# An antibody Fv against MraZ

MraZ is a bacterial transcriptional regulator. The site considered here is a largely polar surface, formed by two helical stretches with neighbouring loops and strands.

Target sequence: MFRGRFFHVMDDKGRITIPPRYREILQERTDRHLIVTNLDGYLIAFPQSEWEVIEQRLSQLSFLRKDFRAFQRLFVSGASECPLDRQGRILLPPSLREYAKLDKDVVLAGAVRCFEIWDRQLWDQEMTRIEAMDSDEVRKELGI

Starting Fv: VH: QVQLQESGPGLVKPSETLSLTCTVSGFDMSFYYLHWVRQAPGKGLEWLGVIGSDGWESYNTPFTSRLTISVDTSKNQFSLKLSSVTAADTAVYYCARSEAGPLDHWGQGTLVTVSS VL: EIVLTQSPDFQSVTPKEKVTITCRASQSLGGYLHWYQQKPDQSPKLLIKHGWVRESGIPSRFSGSGSGTDFTLTINSLEAEDAATYYCQQSYSAPFTFGQGTKLEIK

Predicted starting complex, target first:
Amino acid sequence: MFRGRFFHVMDDKGRITIPPRYREILQERTDRHLIVTNLDGYLIAFPQSEWEVIEQRLSQLSFLRKDFRAFQRLFVSGASECPLDRQGRILLPPSLREYAKLDKDVVLAGAVRCFEIWDRQLWDQEMTRIEAMDSDEVRKELGI
Amino acid sequence: QVQLQESGPGLVKPSETLSLTCTVSGFDMSFYYLHWVRQAPGKGLEWLGVIGSDGWESYNTPFTSRLTISVDTSKNQFSLKLSSVTAADTAVYYCARSEAGPLDHWGQGTLVTVSS
Amino acid sequence: EIVLTQSPDFQSVTPKEKVTITCRASQSLGGYLHWYQQKPDQSPKLLIKHGWVRESGIPSRFSGSGSGTDFTLTINSLEAEDAATYYCQQSYSAPFTFGQGTKLEIK
């Protein structure tokens, strides 16, 4: 499972290092690629094995419904295959970097089945917003 | 067309090392994980281990002390060595590949008999 | 280690009947469960990946369902050529494991 927060610097070409613990998870599932897409102002990286399941569910949605097509245009058309290189890095396409407003400092945040890639400043703003929110209902459901 | 083919001796003496080679063609090994699976006569499938083209490997727990899997990308081959064999290691040995979990292509299998 | 338990171990069935084979995992796998068919004297063949996705070229009479810990393979009108042993296998994490197998015979 993908856990933790990792603070990295994206290089001038748009490469980011995948944390060793995340690379181990991919290896244990025999995954070679990440599928990176965009949603809600940040990026989401899925192992290829997770993406294959999601994509098959999406292909079962009626293409006659406008709301399903609109979501697919954002989520599926934004998806890019990002293989790990020999040094454990991925290259983020310019369009994804632009969408998430990535500069040099990035945050990789675990989300159990996937992980998110954020601009550092936008991440800090989001954490401030979340800390001000009431989480009592979610904590009750999880028993914490 | 994707092909995997096992080769090696069909008979191995007890206490010796079983050595098999899988030759692959029709795909780029660097994009796949390469597995060994065996099946004793009349028994089920037993996963032995996996190797990636970069040399990352993982073995099934009972085999960690006597199983080695290796890869030679220049020859499009990967191999298995199982030391200190007994009659319990008599099985059909399969090589197979995966990209994202399922073993989508398998070799034909080769029977290895351990007998004195 | 993730243990997969299939049921039944053996079933003798008449052509055109519906057949159901189950696989229970010792922990949640999400969708990381796959089904294989092995005909006598042949290599295993991938049928269903990720619990329900038919591999290319597999007849529509084969279907899979389930997620988490309980998975089912269904053959909706058994044909004589479907006499084989069926295995489930998890790829949630190495070491990968197989169920013990379910042998189907045609009567």

All structures and binding outcomes here are computed predictions, not measurements. Binder residues carry VH or VL, and all others belong to MraZ. Numbering is sequential along each chain. Each design is made from the running best, initially the starting Fv.

## VH beside the target's helix and loop

Do VH p.Phe31Ile and VH p.Trp56Lys together make the Fv less effective at binding MraZ? Yes, it is predicted to be far less effective. VH Trp56, in CDR-H2, lies against target Gln27 and Glu28, while VH Phe31, in CDR-H1, only grazes Arg32. Lysine might complement a glutamate, but it lacks tryptophan's broad packing face. The variant cannot be placed reliably, and this pairing does not separate the two effects.

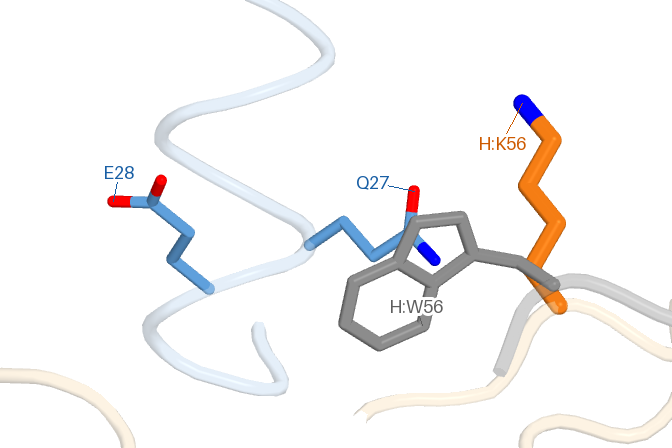
VH p.Trp56Lys beside Gln27 and Glu28, with the old side chain gray, the new one orange and target residues blue. In every panel, a dashed line is a polar contact in that particular model; the description keeps to bonds found in a majority of the models.

What is the verdict on VH p.Val50Leu? Strongly detrimental to predicted binding. VH Val50, in CDR-H2, makes only marginal contact with target Thr30. The longer leucine may crowd its neighbours, though there is no dependable model of the complex to confirm this.

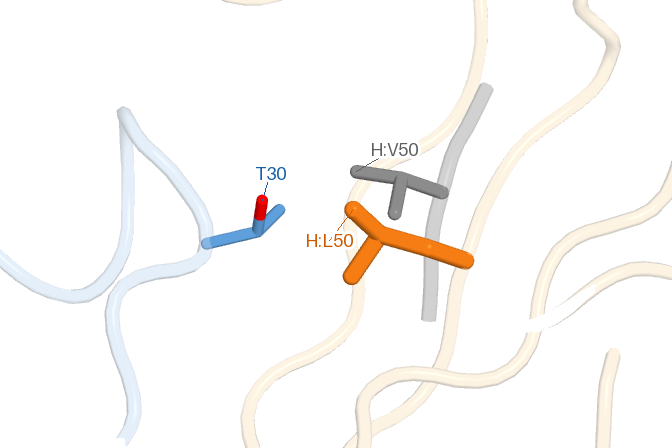
VH p.Val50Leu near target Thr30.

Is the Fv a worse binder than the running best after VH p.Val50Pro and VL p.Ser93Gly? Yes, it is predicted to bind far worse. VL Ser93, in CDR-L3, just brushes Glu28, as VH Val50 does Thr30. Proline removes a backbone hydrogen-bond donor and glycine adds flexibility, so either could unsettle the binding loops. The variant's position on MraZ is uncertain.

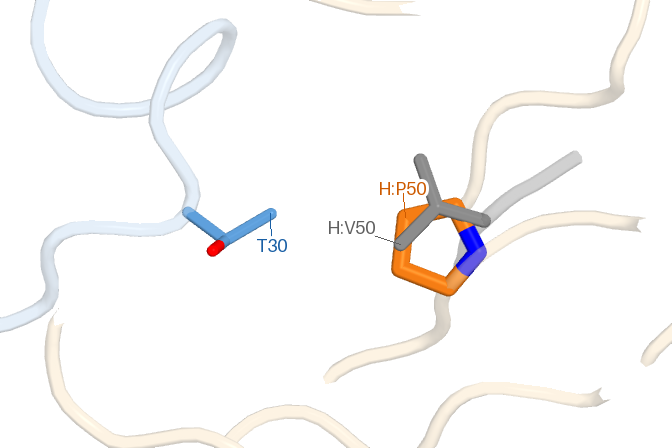
VH p.Val50Pro with target Thr30.

Following VH p.Tyr33Arg, how does the Fv compare with the running best? Its predicted binding is worse. The ring of VH Tyr33, in CDR-H1, rests against Thr30 and Arg32. Arginine gives up that ring and would bring positive charge near the target's own arginine, a plausible cost, although the new contacts are unresolved.

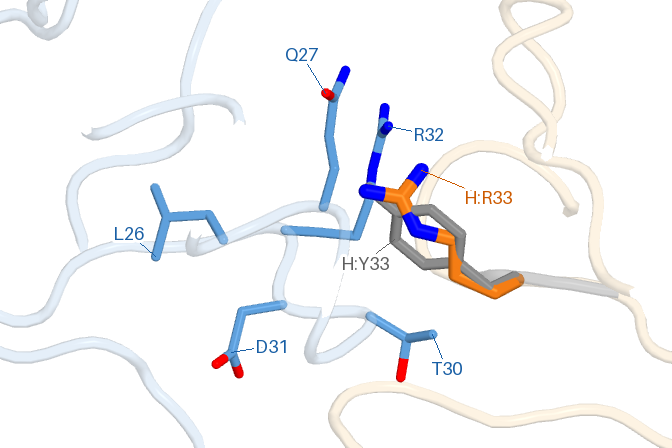
VH p.Tyr33Arg laid onto the earlier design's pose, near target Gln27, Thr30, Asp31 and Arg32.

## CDR-L3 at Glu28 and Arg29

Does VL p.Tyr92Phe render the Fv less effective? No, predicted binding is about equal, and the running best keeps tyrosine. VL Tyr92 leans on Arg29 and hydrogen-bonds to it through the backbone. Phenylalanine loses the packing but preserves the bond, suggesting that the hydroxyl matters little here.

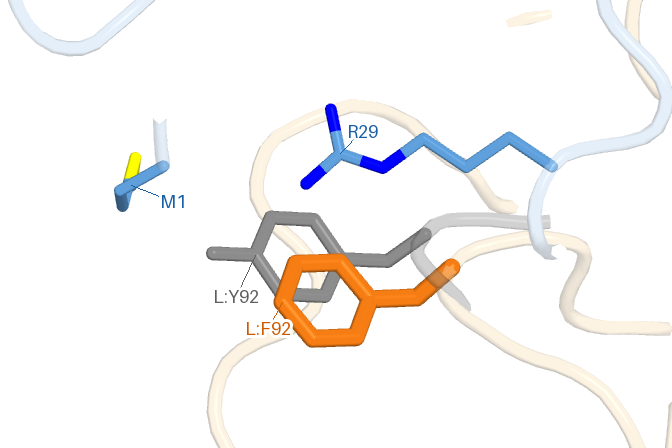
VL p.Tyr92Phe with target Met1 and Arg29.

What is the verdict on VL p.Ser91Ile with VL p.Ala94Arg? The pair is predicted to be highly detrimental. VL Ser91 sits at the edge of Arg29, and VL Ala94 shares a main-chain hydrogen bond with Glu28. Bulkier side chains may prevent this close approach, but no reliable complex emerges and neither change can be singled out.

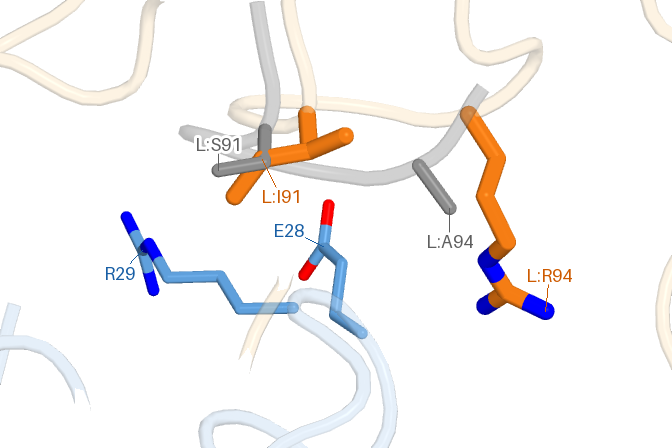
VL p.Ala94Arg and VL p.Ser91Ile beside target Glu28 and Arg29.

## CDR-H1 and CDR-H3 around Arg32

Is the Fv a worse binder after VH p.Phe31Thr? Yes, far worse in the prediction, with no well-defined placement. The faint contact between VH Phe31 and Arg32 does not explain so large a loss. A short, β-branched side chain may suit this position poorly, which would also fit the earlier design containing isoleucine.

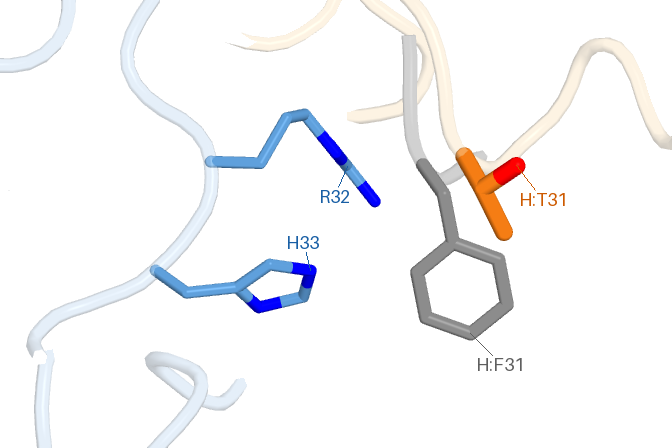
VH p.Phe31Thr near target Arg32 and His33.

Following VH p.Tyr33Phe, how does binding compare? It is predicted to be far worse than for the running best. Phenylalanine retains the ring that meets Thr30 and Arg32, yet the complex becomes uncertain. Packing alone cannot account for this. Since arginine costs less at the same position, a polar tip may matter.

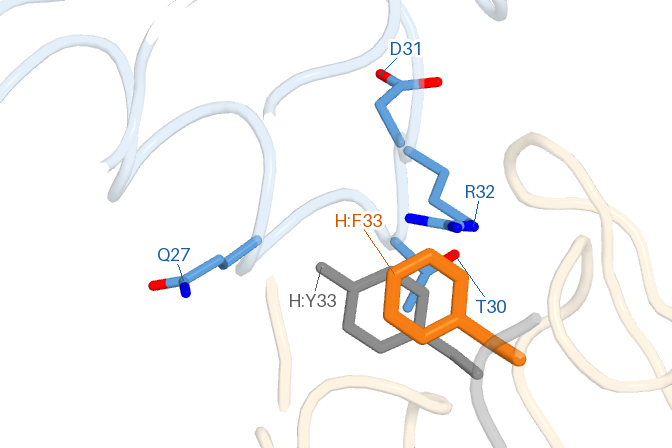
VH p.Tyr33Phe among target Gln27, Thr30, Asp31 and Arg32.

Does VH p.Glu99Thr make the Fv less effective? No, it is predicted to be more effective and becomes the running best. VH Glu99, in CDR-H3, packs against Gln48 and hydrogen-bonds to it. With threonine, the main chain instead bonds to that of Arg32, and framework residue VL Lys49 gains a salt bridge with Glu52. The shorter, neutral side chain may let the Fv settle closer.

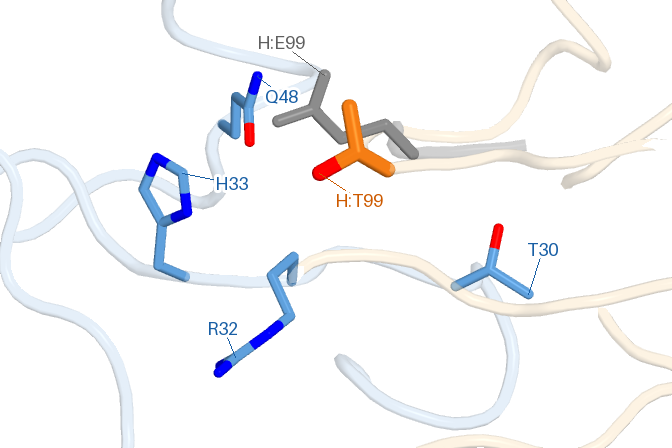
VH p.Glu99Thr with target Thr30, Arg32, His33 and Gln48.

What is the verdict on VH p.Phe31Met with VL p.Ser93Arg? Beneficial to predicted binding, and both are carried forward. Where phenylalanine only skimmed Arg32, VH Met31 nestles against His33 and Pro83. VL Arg93 lies along Glu28, which serine scarcely reached. Both long, flexible side chains appear to extend the interface, so the credit belongs to the pair.

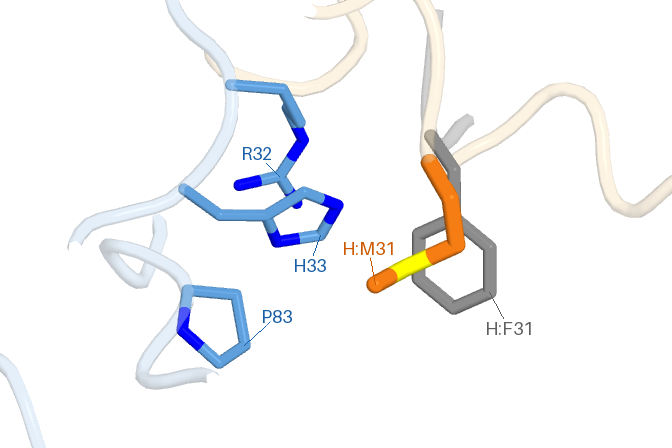
VH p.Phe31Met beside target Arg32, His33 and Pro83.

Is the Fv a worse binder than this running best after VH p.Met31Arg? Yes, it is expected to bind far worse. Arginine trades the packing against His33 and Pro83 for a salt bridge with Glu81. Elsewhere, VL Tyr32 gains a hydrogen bond to Ser49, while VL Val53 loses contact with target Val53. An exposed ion pair competes with water and probably cannot repay the lost nonpolar contact.

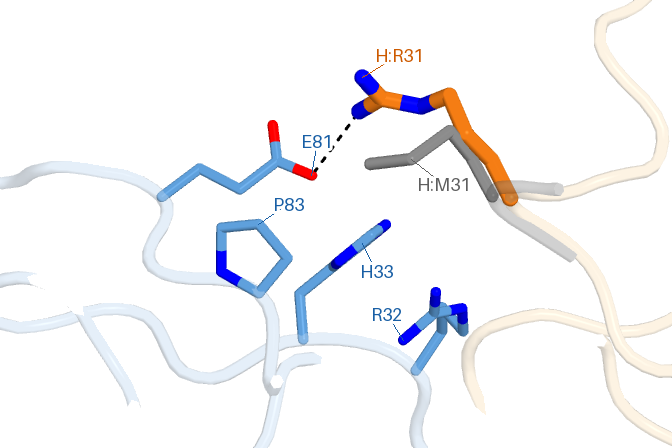
VH p.Met31Arg with target Arg32, His33, Glu81 and Pro83.

## CDR-L2 and CDR-H3 along the helix from Gln48 to Gln60

Following VL p.Val53Leu, how does the Fv compare with the running best? Its computed binding is worse. VL Val53, in CDR-L2, touches target Val53 and Gln56, whereas leucine keeps only Gln56. Although VL Tyr32 again gains a hydrogen bond to Ser49, compact valine seems the better fit against this helix.

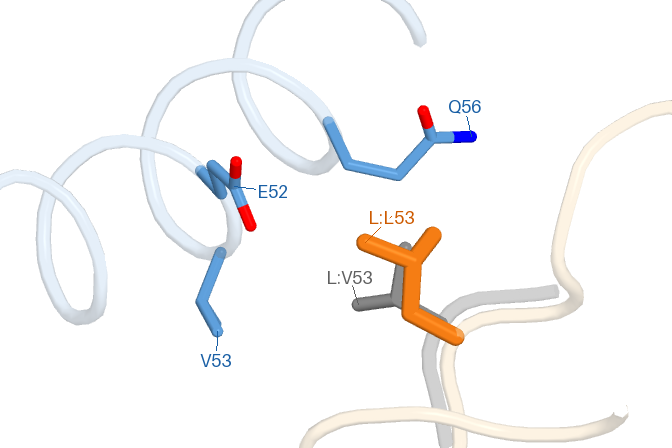
VL p.Val53Leu facing target Glu52, Val53 and Gln56.

Does VH p.Ala100Ser render the Fv less effective? No, predicted binding improves, and this design becomes the running best. VH Ala100, in CDR-H3, shares a main-chain hydrogen bond with Thr30 and sits against Gln48 and Ser49. Serine preserves all of this and adds a hydrogen bond to Glu52. The likely advantage is a donor small enough to fit without displacing the loop.

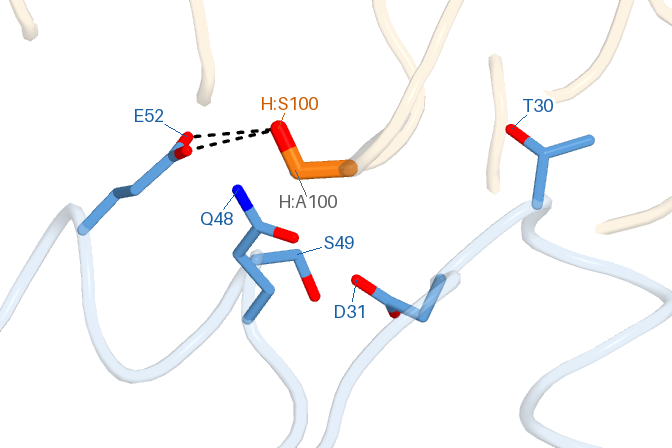
VH p.Ala100Ser with target Thr30, Gln48, Ser49 and Glu52.

What is the verdict on VH p.Thr99Ile with VL p.Ser91Asn? Strongly detrimental to modelled binding. In the running best, VH Thr99 hydrogen-bonds to Gln48 as well as to the Arg32 backbone. Isoleucine keeps the backbone bond but exchanges the Gln48 bond for packing against Arg32 and His33. VL Asn91 bonds to the backbone of Arg29, a residue serine only grazed, and VH Trp56 gains contact with Thr30.

However, VH Ser100 and VH Gly101 lose their backbone bonds to Thr30, as does VH Ser53 to Arg86. The new contacts seem to come at the expense of a more valuable polar network, and either change could be responsible.

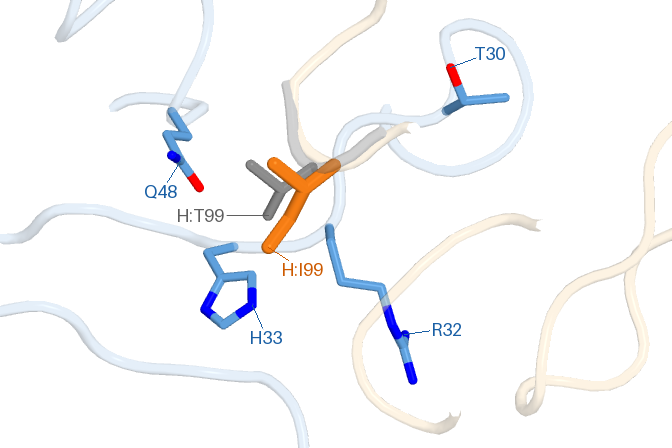
VH p.Thr99Ile near target Thr30, Arg32, His33 and Gln48.

Is the Fv a worse binder after VL p.Trp52Phe? No, it is predicted to bind about the same, and tryptophan stays. VL Trp52, in CDR-L2, spans target Val53, Gln56 and Arg57. Phenylalanine no longer reaches Arg57, and VL Val53 also slips off target Val53. A smaller aromatic ring nevertheless appears sufficient.

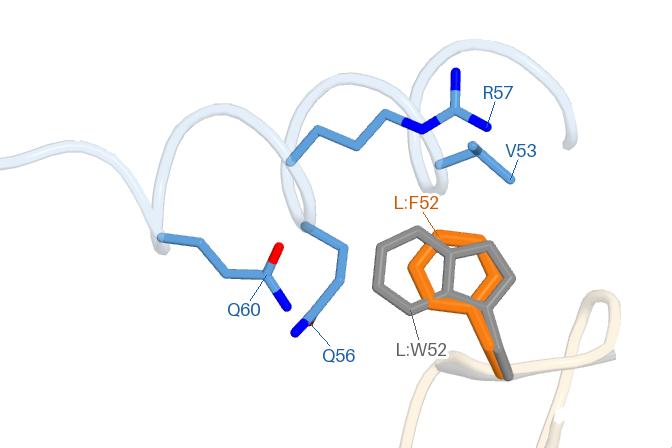
VL p.Trp52Phe alongside target Val53, Gln56, Arg57 and Gln60.

## The whole interface

The best design overall carries VH p.Phe31Met, VH p.Glu99Thr, VH p.Ala100Ser and VL p.Ser93Arg. It is predicted to bind far better than the starting Fv, with a confidently modelled interface.

Its sequence: VH: QVQLQESGPGLVKPSETLSLTCTVSGFDMSMYYLHWVRQAPGKGLEWLGVIGSDGWESYNTPFTSRLTISVDTSKNQFSLKLSSVTAADTAVYYCARSTSGPLDHWGQGTLVTVSS VL: EIVLTQSPDFQSVTPKEKVTITCRASQSLGGYLHWYQQKPDQSPKLLIKHGWVRESGIPSRFSGSGSGTDFTLTINSLEAEDAATYYCQQSYRAPFTFGQGTKLEIK

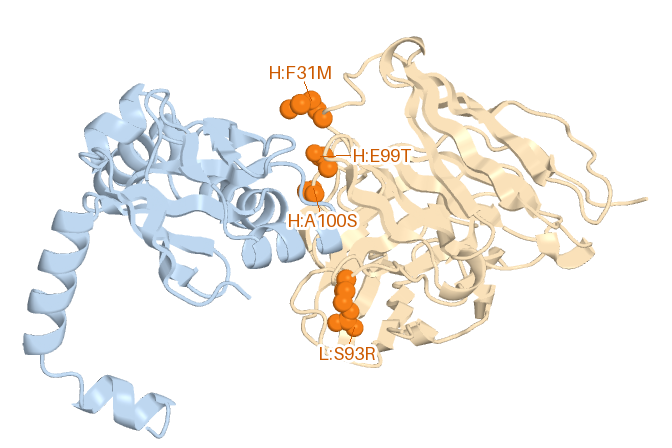
The whole final complex, with MraZ pale blue, the Fv pale orange and side chains that differ from the start as orange spheres.

The predictions favor small, neutral, polar residues in CDR-H3. VH Ser98, VH Thr99, VH Ser100 and VH Gly101 together hydrogen-bond to the target loop at Thr30 and Arg32, and to the helix at Gln48 and Glu52. Beside them, VH position 33 does best with tyrosine, hydroxyl included, and VH position 50 with valine.

Around this core, the models favor the pairing of VH Met31 against His33 and Pro83 with VL Arg93 against Glu28. VH Trp56 covers Gln27 and Glu28, VL Tyr32 links Arg29 with Glu50, and VL Lys49 and VL His50 engage Glu52, though none of these is tested alone. VL positions 52 and 92 tolerate phenylalanine, while VL position 53 prefers valine to leucine.

The predictions argue against threonine or arginine at VH position 31 and, less certainly because those changes come in pairs, against added bulk at VL positions 91 and 94 or isoleucine at VH position 99. They favor new contacts that leave the existing packing and the backbone bonds to Thr30 intact.